The target was a YhcG N-terminal domain-containing protein from Enterobacteriaceae, possibly a single domain of it, with the sequence: MTTPTSLQDADDYQQIHNGIVRLLDTARTETVRSINALMTATYWEIGRRIVEFEQGGESRAAYGAQLIERLSVDLNQRYKRGFSMVNIRQMRMFYLYFQQIEIQQTLSGESQNLIQLAKTFPLPWSAYVRLLSVKNADARTFL

The starting design was a 72-residue minibinder with the sequence: NVLAELDIILEQFEDQLPPEVMRALRAYARELDRQGWTVSEAIVEILQALADYFGIDDAEEEEERRRRRRRR

Structure prediction before any mutation:
């Protein structure tokens, strides 16, 4: 054991250093959570628009898989990632599972509606994808 | 207006980003507006840019990592 004063000085410095690091890490974690919630809200909105287009008539309903395929191609040309056919189907299913929220989305401009919607979905999109995997197994005959 | 709607989103992060990054994102927002992007399209693009800056994986990448961990 070294001198207690020398160890205490190093330990005191480590405590303030670790406290500052934890504070900075906490701020980063909350920012990441906010981005994830907003992204999840956009995916809900995309799912809503797909479902509403399909419900706009029987000819639109016949576009089912073709609509999602066309969206995947077009959205991947416009955006860097995240619009595989699988992921877009999950957005559609996500909306169907959480339909009760549509009233909130008409209150304000699109960004304010998105911010409000994000408060409903605090988890990252990947967590809701896993939840949908369980529900998809239970709803297999539905699809 | 695209610029007004994107500014509402970006304001959520103004205190978490360096001013030079905020200026770059606002310039990008102006470019998206010039190119004729809709509000919805521009929001998705801005959120993806923010996710890239903070190193956030998308759901497909995260699901693959979880699948690989479970198989081990």
């Amino acid at each position: 054991m070294t001198t207690p004063t020398s160890l205490q000085d190093a330990d005191d410095y480590q405590q303030i250093h670790n406290g500052i690091v934890r504070l900075l890490d906490t701020a980063r974690t909350e920012t990441v959570r906010s981005i994830n919630a907003l992204m999840t809200a956009t995916y809900w909105e995309i799912g809503r628009r797909i479902v509403e287009f399909e419900q706009g008539g029987e000819s639109r309903a016949a576009y089912g898989a073709q609509l999602i395929e066309r969206l995947s191609v077009d959205l991947n040309q416009r955006y860097k990632r995240g619009f595989s056919m699988v992921n877009i189907r999950q957005m559609r299913m996500f909306y169907l599972y959480f339909q009760q929220i549509e009233i909130q989305q008409t209150l304000s401009g699109e960004s304010q509606n998105l911010i409000q919607l994000a408060k409903t979905f605090p988890l990252p999109w990947s967590a809701y994808v896993r939840l949908l995997s369980v529900k998809n197994a239970d709803a297999r005959t539905f699809l | 207006n695209v610029l007004a709607e994107l500014d509402i989103i970006l304001e959520q992060f103004e205190d978490q980003l360096p001013p030079e990054v905020m200026r770059a994102l606002r310039a990008y927002a102006r470019e998206l507006d010039r190119q004729g992007w809709t509000v919805s399209e521009a929001i998705v693009e801005i959120l993806q840019a923010l996710a890239d800056y903070f190193g956030i994986d998308d759901a497909e990448e995260e699901e693959e990592r979880r699948r690989r961990r479970r198989r081990r």

The site was largely helical. Target I35, L38 and M39 formed a hydrophobic stretch covered by binder F13, L47, L50 and F54. Binder helix 1 also reached target S111 and I115, while helix 3 met target R49, E110, Y79 and the loop containing R81 and F83. Binder helix 4 lay against target S84, N87, W125 and S126. All structures and binding effects described here were computed, and would need to be confirmed by experiment.

## Design 1: Q48K and F54V

With Q48K and F54V, both in helix 3, the binder was predicted to bind worse than the starting design. Q48 had hydrogen-bonded to the backbone of target R81, and F54 had rested against target R28, T31 and I35. The variant could not be placed reliably on the target. Lysine may have been repelled by target R81, and valine may have covered too little of the surface vacated by the ring, but the effects were not separated.

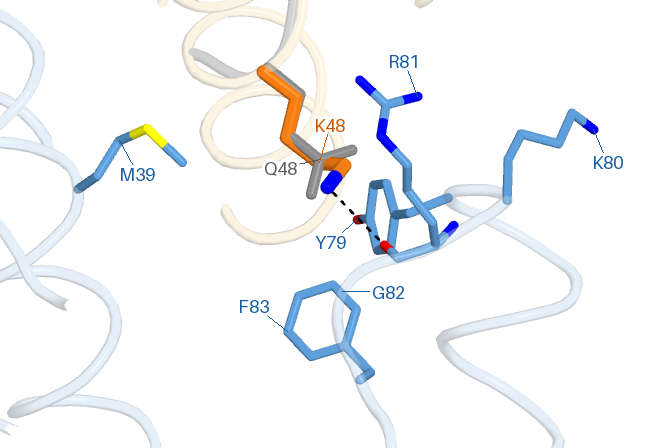
Binder mutation Q48K near target Y79, K80 and R81, with the old side chain gray, the new one orange and target residues blue. Throughout, dashed lines are the polar contacts of just the one model drawn; the text follows the consensus of the predictions, so the two can differ.

## Design 2: I9L and E62W

The calculation strongly disfavored I9L in helix 1 combined with E62W in helix 4. In the starting design, I9 touched target S111 and E62 hydrogen-bonded to target S126. No dependable model of the new complex emerged, leaving it unclear whether the reshaped aliphatic side chain or the bulky indole was responsible.

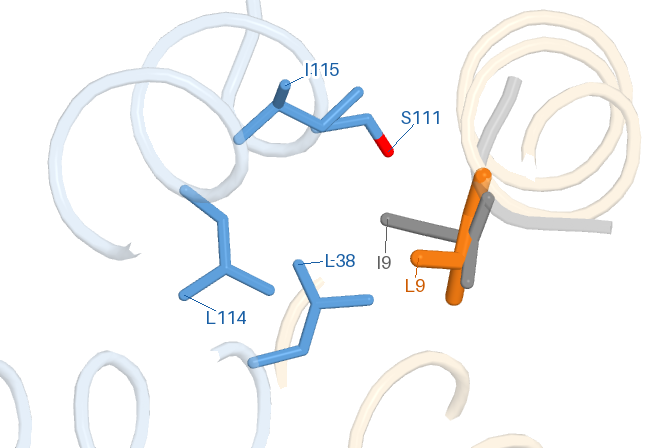
Binder mutation I9L beside target L38, S111, L114 and I115.

## Design 3: L50Q and F54Y

L50Q and F54Y together were predicted to be very harmful. Both original helix 3 residues lay against target I35, and the variant's own contacts could not be established. Each mutation added a polar group, an amide or a hydroxyl, which would plausibly be costly to bury against this hydrophobic part of the target.

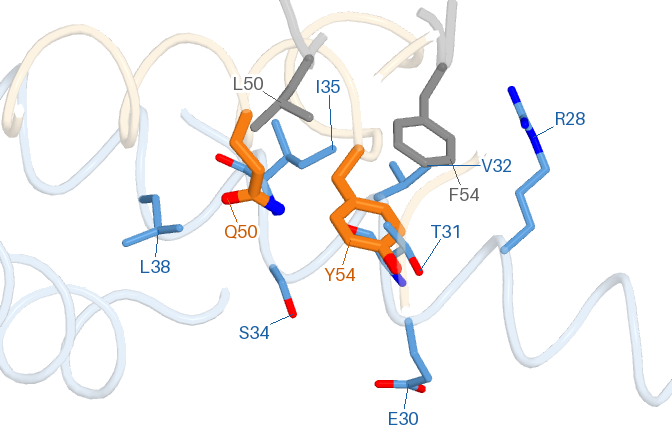
Binder mutations L50Q and F54Y, overlaid on the earlier design's pose, near target R28, T31 and I35.

## Design 4: E61Q

E61Q in helix 4 was predicted to be harmless but offered no gain, so the starting design was retained. The glutamate had no persistent contact with the target, and the glutamine only grazed target R81. The charge at this peripheral position appeared to matter little.

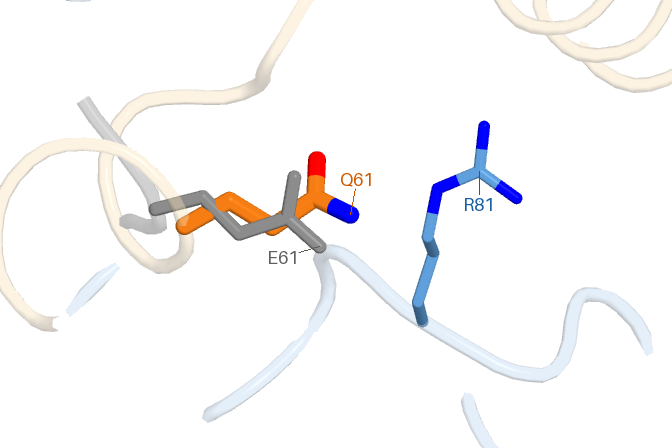
Binder mutation E61Q and target R81.

## Design 5: Q48L

Q48L was predicted to be helpful and gave the best design so far. This helix 3 position exchanged its hydrogen bond to the backbone of target R81 for packing against target Y79. Elsewhere, binder F54 gained contact with target V32, while binder E41 lost its packing against target R78 and binder D52 lost its salt bridge to target K80. A nonpolar side chain beside the tyrosine ring was apparently worth more than the interactions given up.

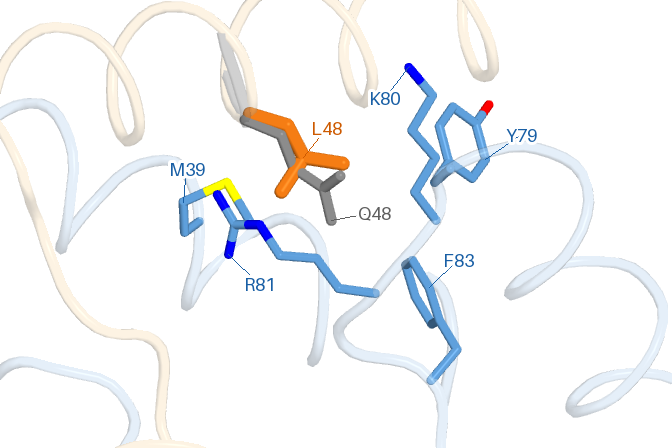
Binder mutation Q48L among target M39, Y79, R81 and F83.

## Design 6: S40K and R66Q

Adding S40K and R66Q to the Q48L design was expected to hurt, and neither was kept. S40 in helix 3 had hydrogen-bonded to both target R49 and E110. Lysine formed a salt bridge with target E110 but also brought its positive charge close to target R49. In helix 4, R66Q removed a similar pairing of like charges with target R130, which made the lysine the likelier, though unproven, cause.

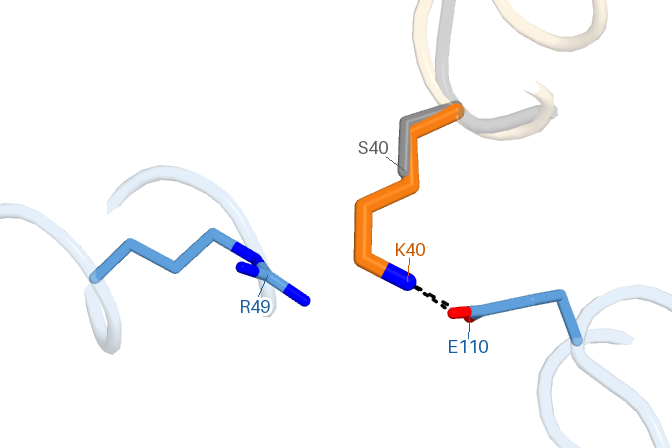
Binder mutation S40K beside target R49 and E110.

## Design 7: V44I and L48M

A design carrying V44I and L48M was predicted to bind better and became the best design so far. These positions were a turn apart on helix 3. I44 preserved the valine's contacts with target Y79 and F83 and also touched T42, while M48 stayed on target Y79 and extended to M39 and F83. The larger isoleucine and longer, flexible methionine probably filled this hydrophobic region more completely, although neither could be credited alone.

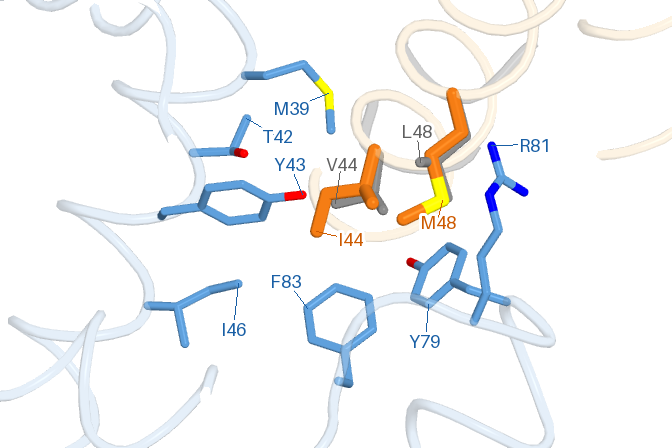
Binder mutations V44I and L48M among target M39, T42, Y79 and F83.

## Design 8: L50I

L50I was strongly disfavored by the calculation relative to design 7. Both side chains contacted target I35, and the only loss was elsewhere, in the hydrogen bond from binder E60 to the backbone of target S84. The local contacts did not explain so large an effect. Isoleucine branches close to the backbone and may have fitted this part of helix 3 less well.

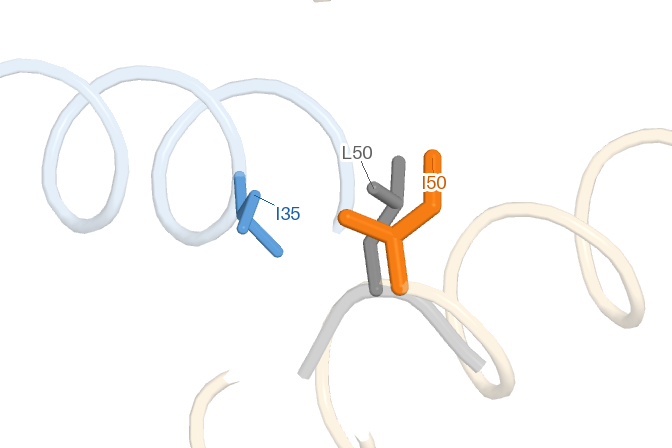
Binder mutation L50I next to target I35.

## Design 9: L47M, E61Y and E62D

The combination of L47M, E61Y and E62D was predicted to bind much worse. In helix 3, M47 added target I35 to the leucine's contacts with L38 and M39. In helix 4, Y61 reached target S126, V129 and R130, whereas the shorter D62 lost the glutamate's hydrogen bond to target S126 and salt bridge to R130.

Binder D58 gained hydrogen bonds to target W125 and S126, but binder M48 left target Y79 and binder E60 lost its bond to the target S84 backbone. The new contacts may have come at the expense of better ones.

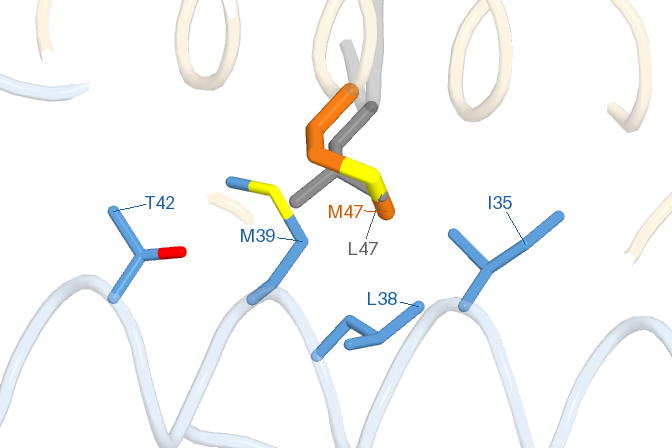
Binder mutation L47M near target I35, L38, M39 and T42.

## Design 10: Q16I and V39I

Q16I in helix 1 and V39I in helix 3 were together expected to hurt considerably. I16 still touched target T31 but could not reproduce the glutamine's hydrogen bond to it, and I39 contacted target E110 as valine had. Binder F13 also lost contact with target S34. Removing a polar partner from the threonine may have contributed to the decline.

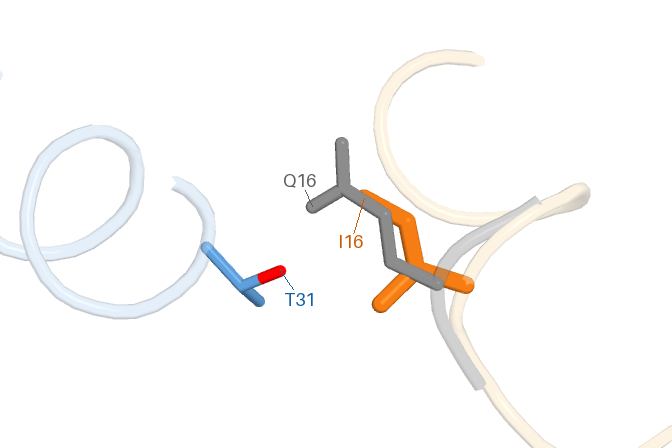
Binder mutation Q16I beside target T31.

## Design 11: Y53H and E62Q

Y53H with E62Q left predicted binding about the same, and design 7 remained the best design so far. Neither side chain at position 53 in helix 3 engaged the target consistently. Q62 rested against target S126 without the glutamate's hydrogen bond or its salt bridge to target R130, and binder I43 gained contact with target L114. The polar interactions of binder E62 therefore seemed dispensable here.

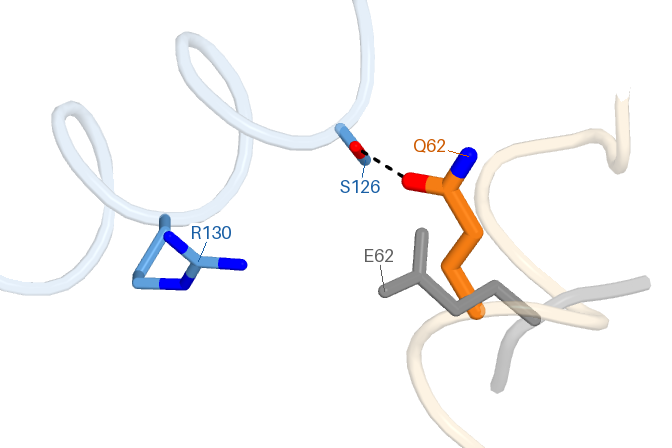
Binder mutation E62Q near target S126 and R130.

## Design 12: F13W and M48E

F13W paired with M48E was predicted to be very harmful. F13 in helix 1 had covered target T31, S34, I35 and L38, and M48 had lain against target M39, Y79 and F83. The variant's binding arrangement was uncertain. An oversized ring in the first patch and a buried charge in the second were both plausible causes.

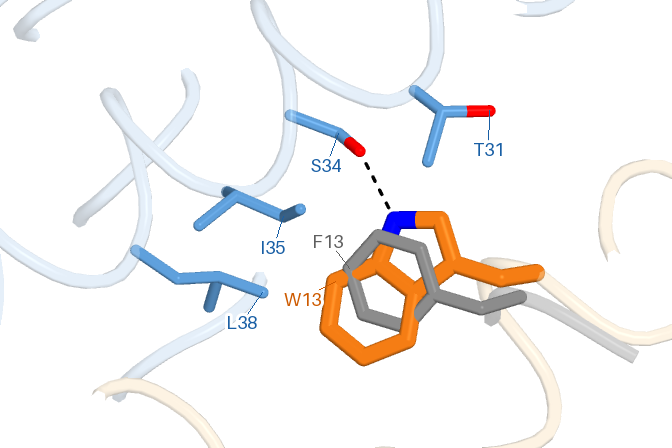
Binder mutation F13W among target T31, S34, I35 and L38.

## Design 13: F13V and E62L

With F13V and E62L, the binder was predicted to bind far worse. V13 retained target T31 and I35 but no longer reached S34 or L38, and L62 gave up the glutamate's polar interactions for marginal contact with target S126. Binder I9 lost target I115, while binder I56 gained target N36. Because design 11 had tolerated an uncharged residue at position 62, the missing aromatic ring was the more likely explanation.

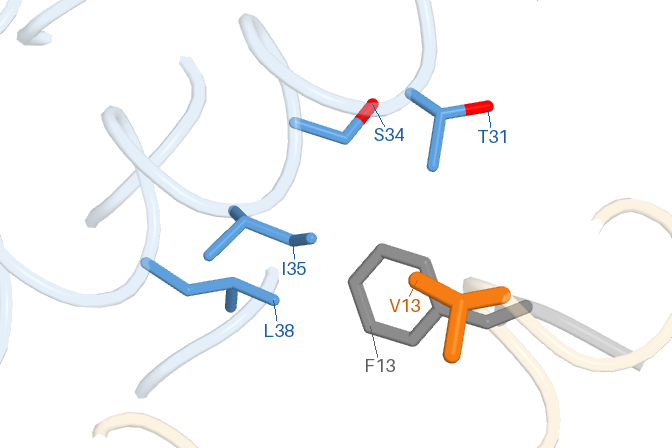
Binder mutation F13V with target T31, S34, I35 and L38.

## Design 14: F13L, S40E and I43L

The calculation heavily disfavored F13L, S40E and I43L as a group, and gave no trustworthy placement for the variant. Leucine removed the ring that had covered target I35 and L38, glutamate replaced the serine bonded to target R49 and E110, and I43L reshaped a side chain touching target S111. Crowding or repulsion near target E110 may have compounded poorer packing at binder position 13.

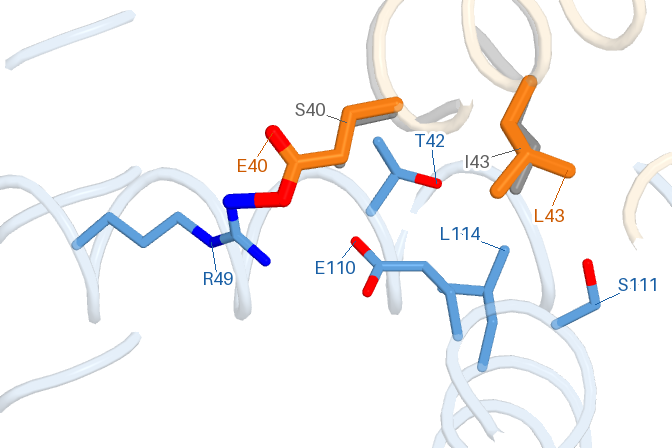
Binder mutations S40E and I43L near target R49, E110, S111 and L114.

## Design 15: A59Q

A59Q in helix 4 was predicted to be harmless in design 7, but it brought no advantage and was not adopted. Alanine contacted target S126, and the longer glutamine reached target W125 as well. The added contact did not translate into better computed binding.

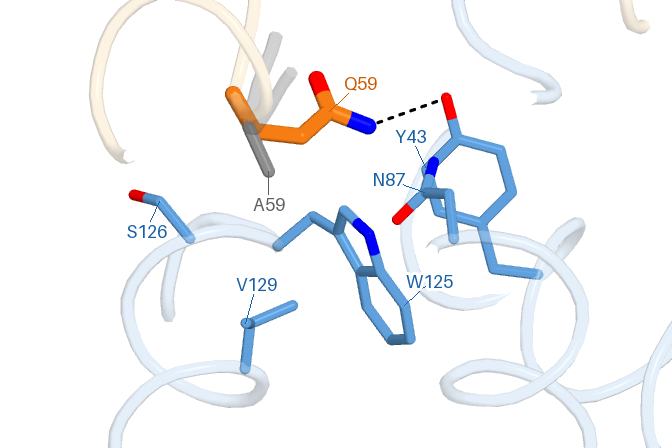
Binder mutation A59Q near target N87, W125, S126 and V129.

## Design 16: E41I, L50F and D58W

E41I, L50F and D58W were jointly expected to hurt a great deal. In helix 3, E41 had formed a salt bridge with target R78 and L50 had touched target I35, while the binder loop residue D58 had only brushed target R81 and G82. The new complex was too uncertain to interpret. Loss of the salt bridge or the bulk of either new ring could have been responsible.

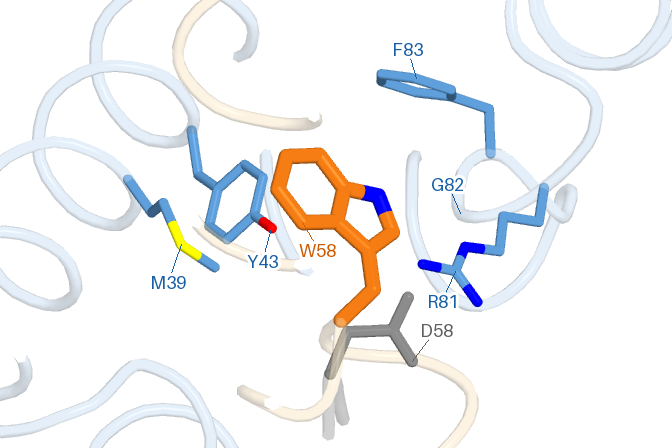
Binder mutation D58W near target M39, R81, G82 and F83.

## Design 17: A51Q, E60D and E61Q

A51Q, E60D and E61Q together were favored by the calculation over design 7, giving the best design so far. In helix 3, A51 had scarcely reached target I35, whereas Q51 contacted target M39 and hydrogen-bonded to R81. In helix 4, D60 kept the glutamate's interactions with target G82 and S84 and added a hydrogen bond to the target F83 backbone. Q61 remained peripheral.

Binder M48 also gained a backbone hydrogen bond with target R81 and binder I43 reached target L114, while binder A59 lost its packing on target S126 and binder E62 its hydrogen bond to it. As E61Q alone had been neutral, the benefit probably came from Q51, the shorter D60 or both fitting the target loop more closely.

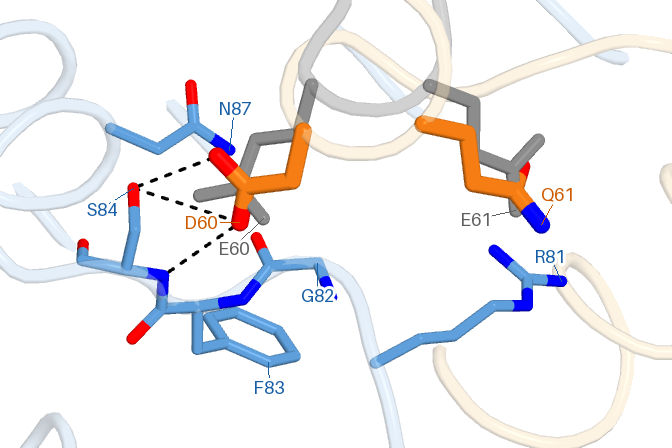
Binder mutations E60D and E61Q beside target R81, G82, F83 and S84.

## Design 18: A59Q

Introduced into design 17, A59Q was predicted to be helpful and was kept. Alanine had made only glancing contact with target N87 and W125, whereas glutamine packed against both and against target V129. Binder E41 lost its packing against target R78 but kept the salt bridge. The same mutation had been neutral in design 15, suggesting that the mutations of design 17 had positioned helix 4 to make use of a longer side chain.

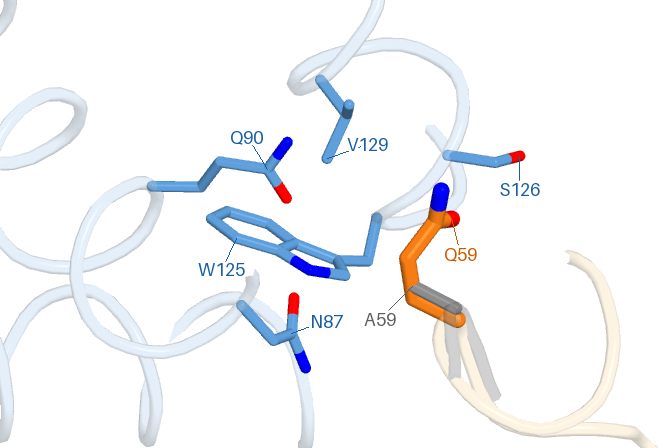
Binder mutation A59Q among target N87, Q90, W125 and V129.

## The final design and what the predictions favored

Design 18 was the best overall and was predicted to bind far better than the starting design. It carried V44I, Q48M, A51Q, A59Q, E60D and E61Q, giving the sequence: NVLAELDIILEQFEDQLPPEVMRALRAYARELDRQGWTVSEAIIEILMALQDYFGIDDQDQEEERRRRRRRR

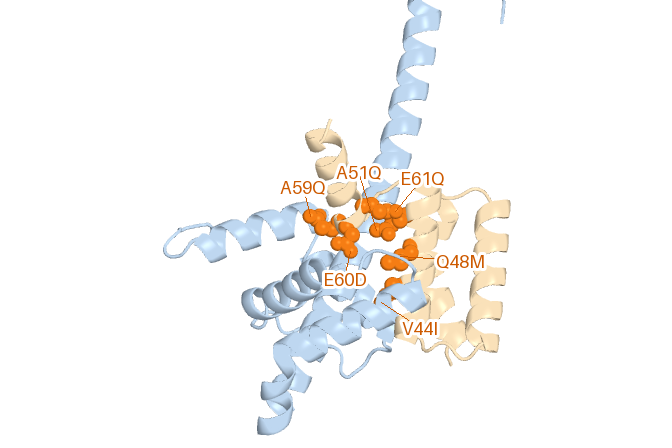
The whole final complex, with the target pale blue, the binder pale orange and side chains that differ from the start as orange spheres.

The predictions favored hydrophobic side chains at the center of the interface. Binder F13, L47, L50 and F54 covered the target helix around I35 and L38, and every design that altered them fared worse, although only L50I was tested alone. Against target Y79, the preferred binder combination was isoleucine at 44 and methionine at 48.

Around this center, the predictions favored polar side chains of suitable length. These included binder Q16 at target T31, a small serine at binder position 40 between target R49 and E110, and binder E41 at target R78. Binder Q51 and D60 engaged the target loop from R81 to S84, and in that setting binder Q59 was favored against target N87, W125 and V129.

Designs with a charge at binder position 40 or 48, added polarity at 50 and 54, or a larger or smaller replacement for F13 were disfavored, though these mutations always came with others. The negative charges at binder positions 61 and 62 appeared optional, since glutamine was tolerated at each.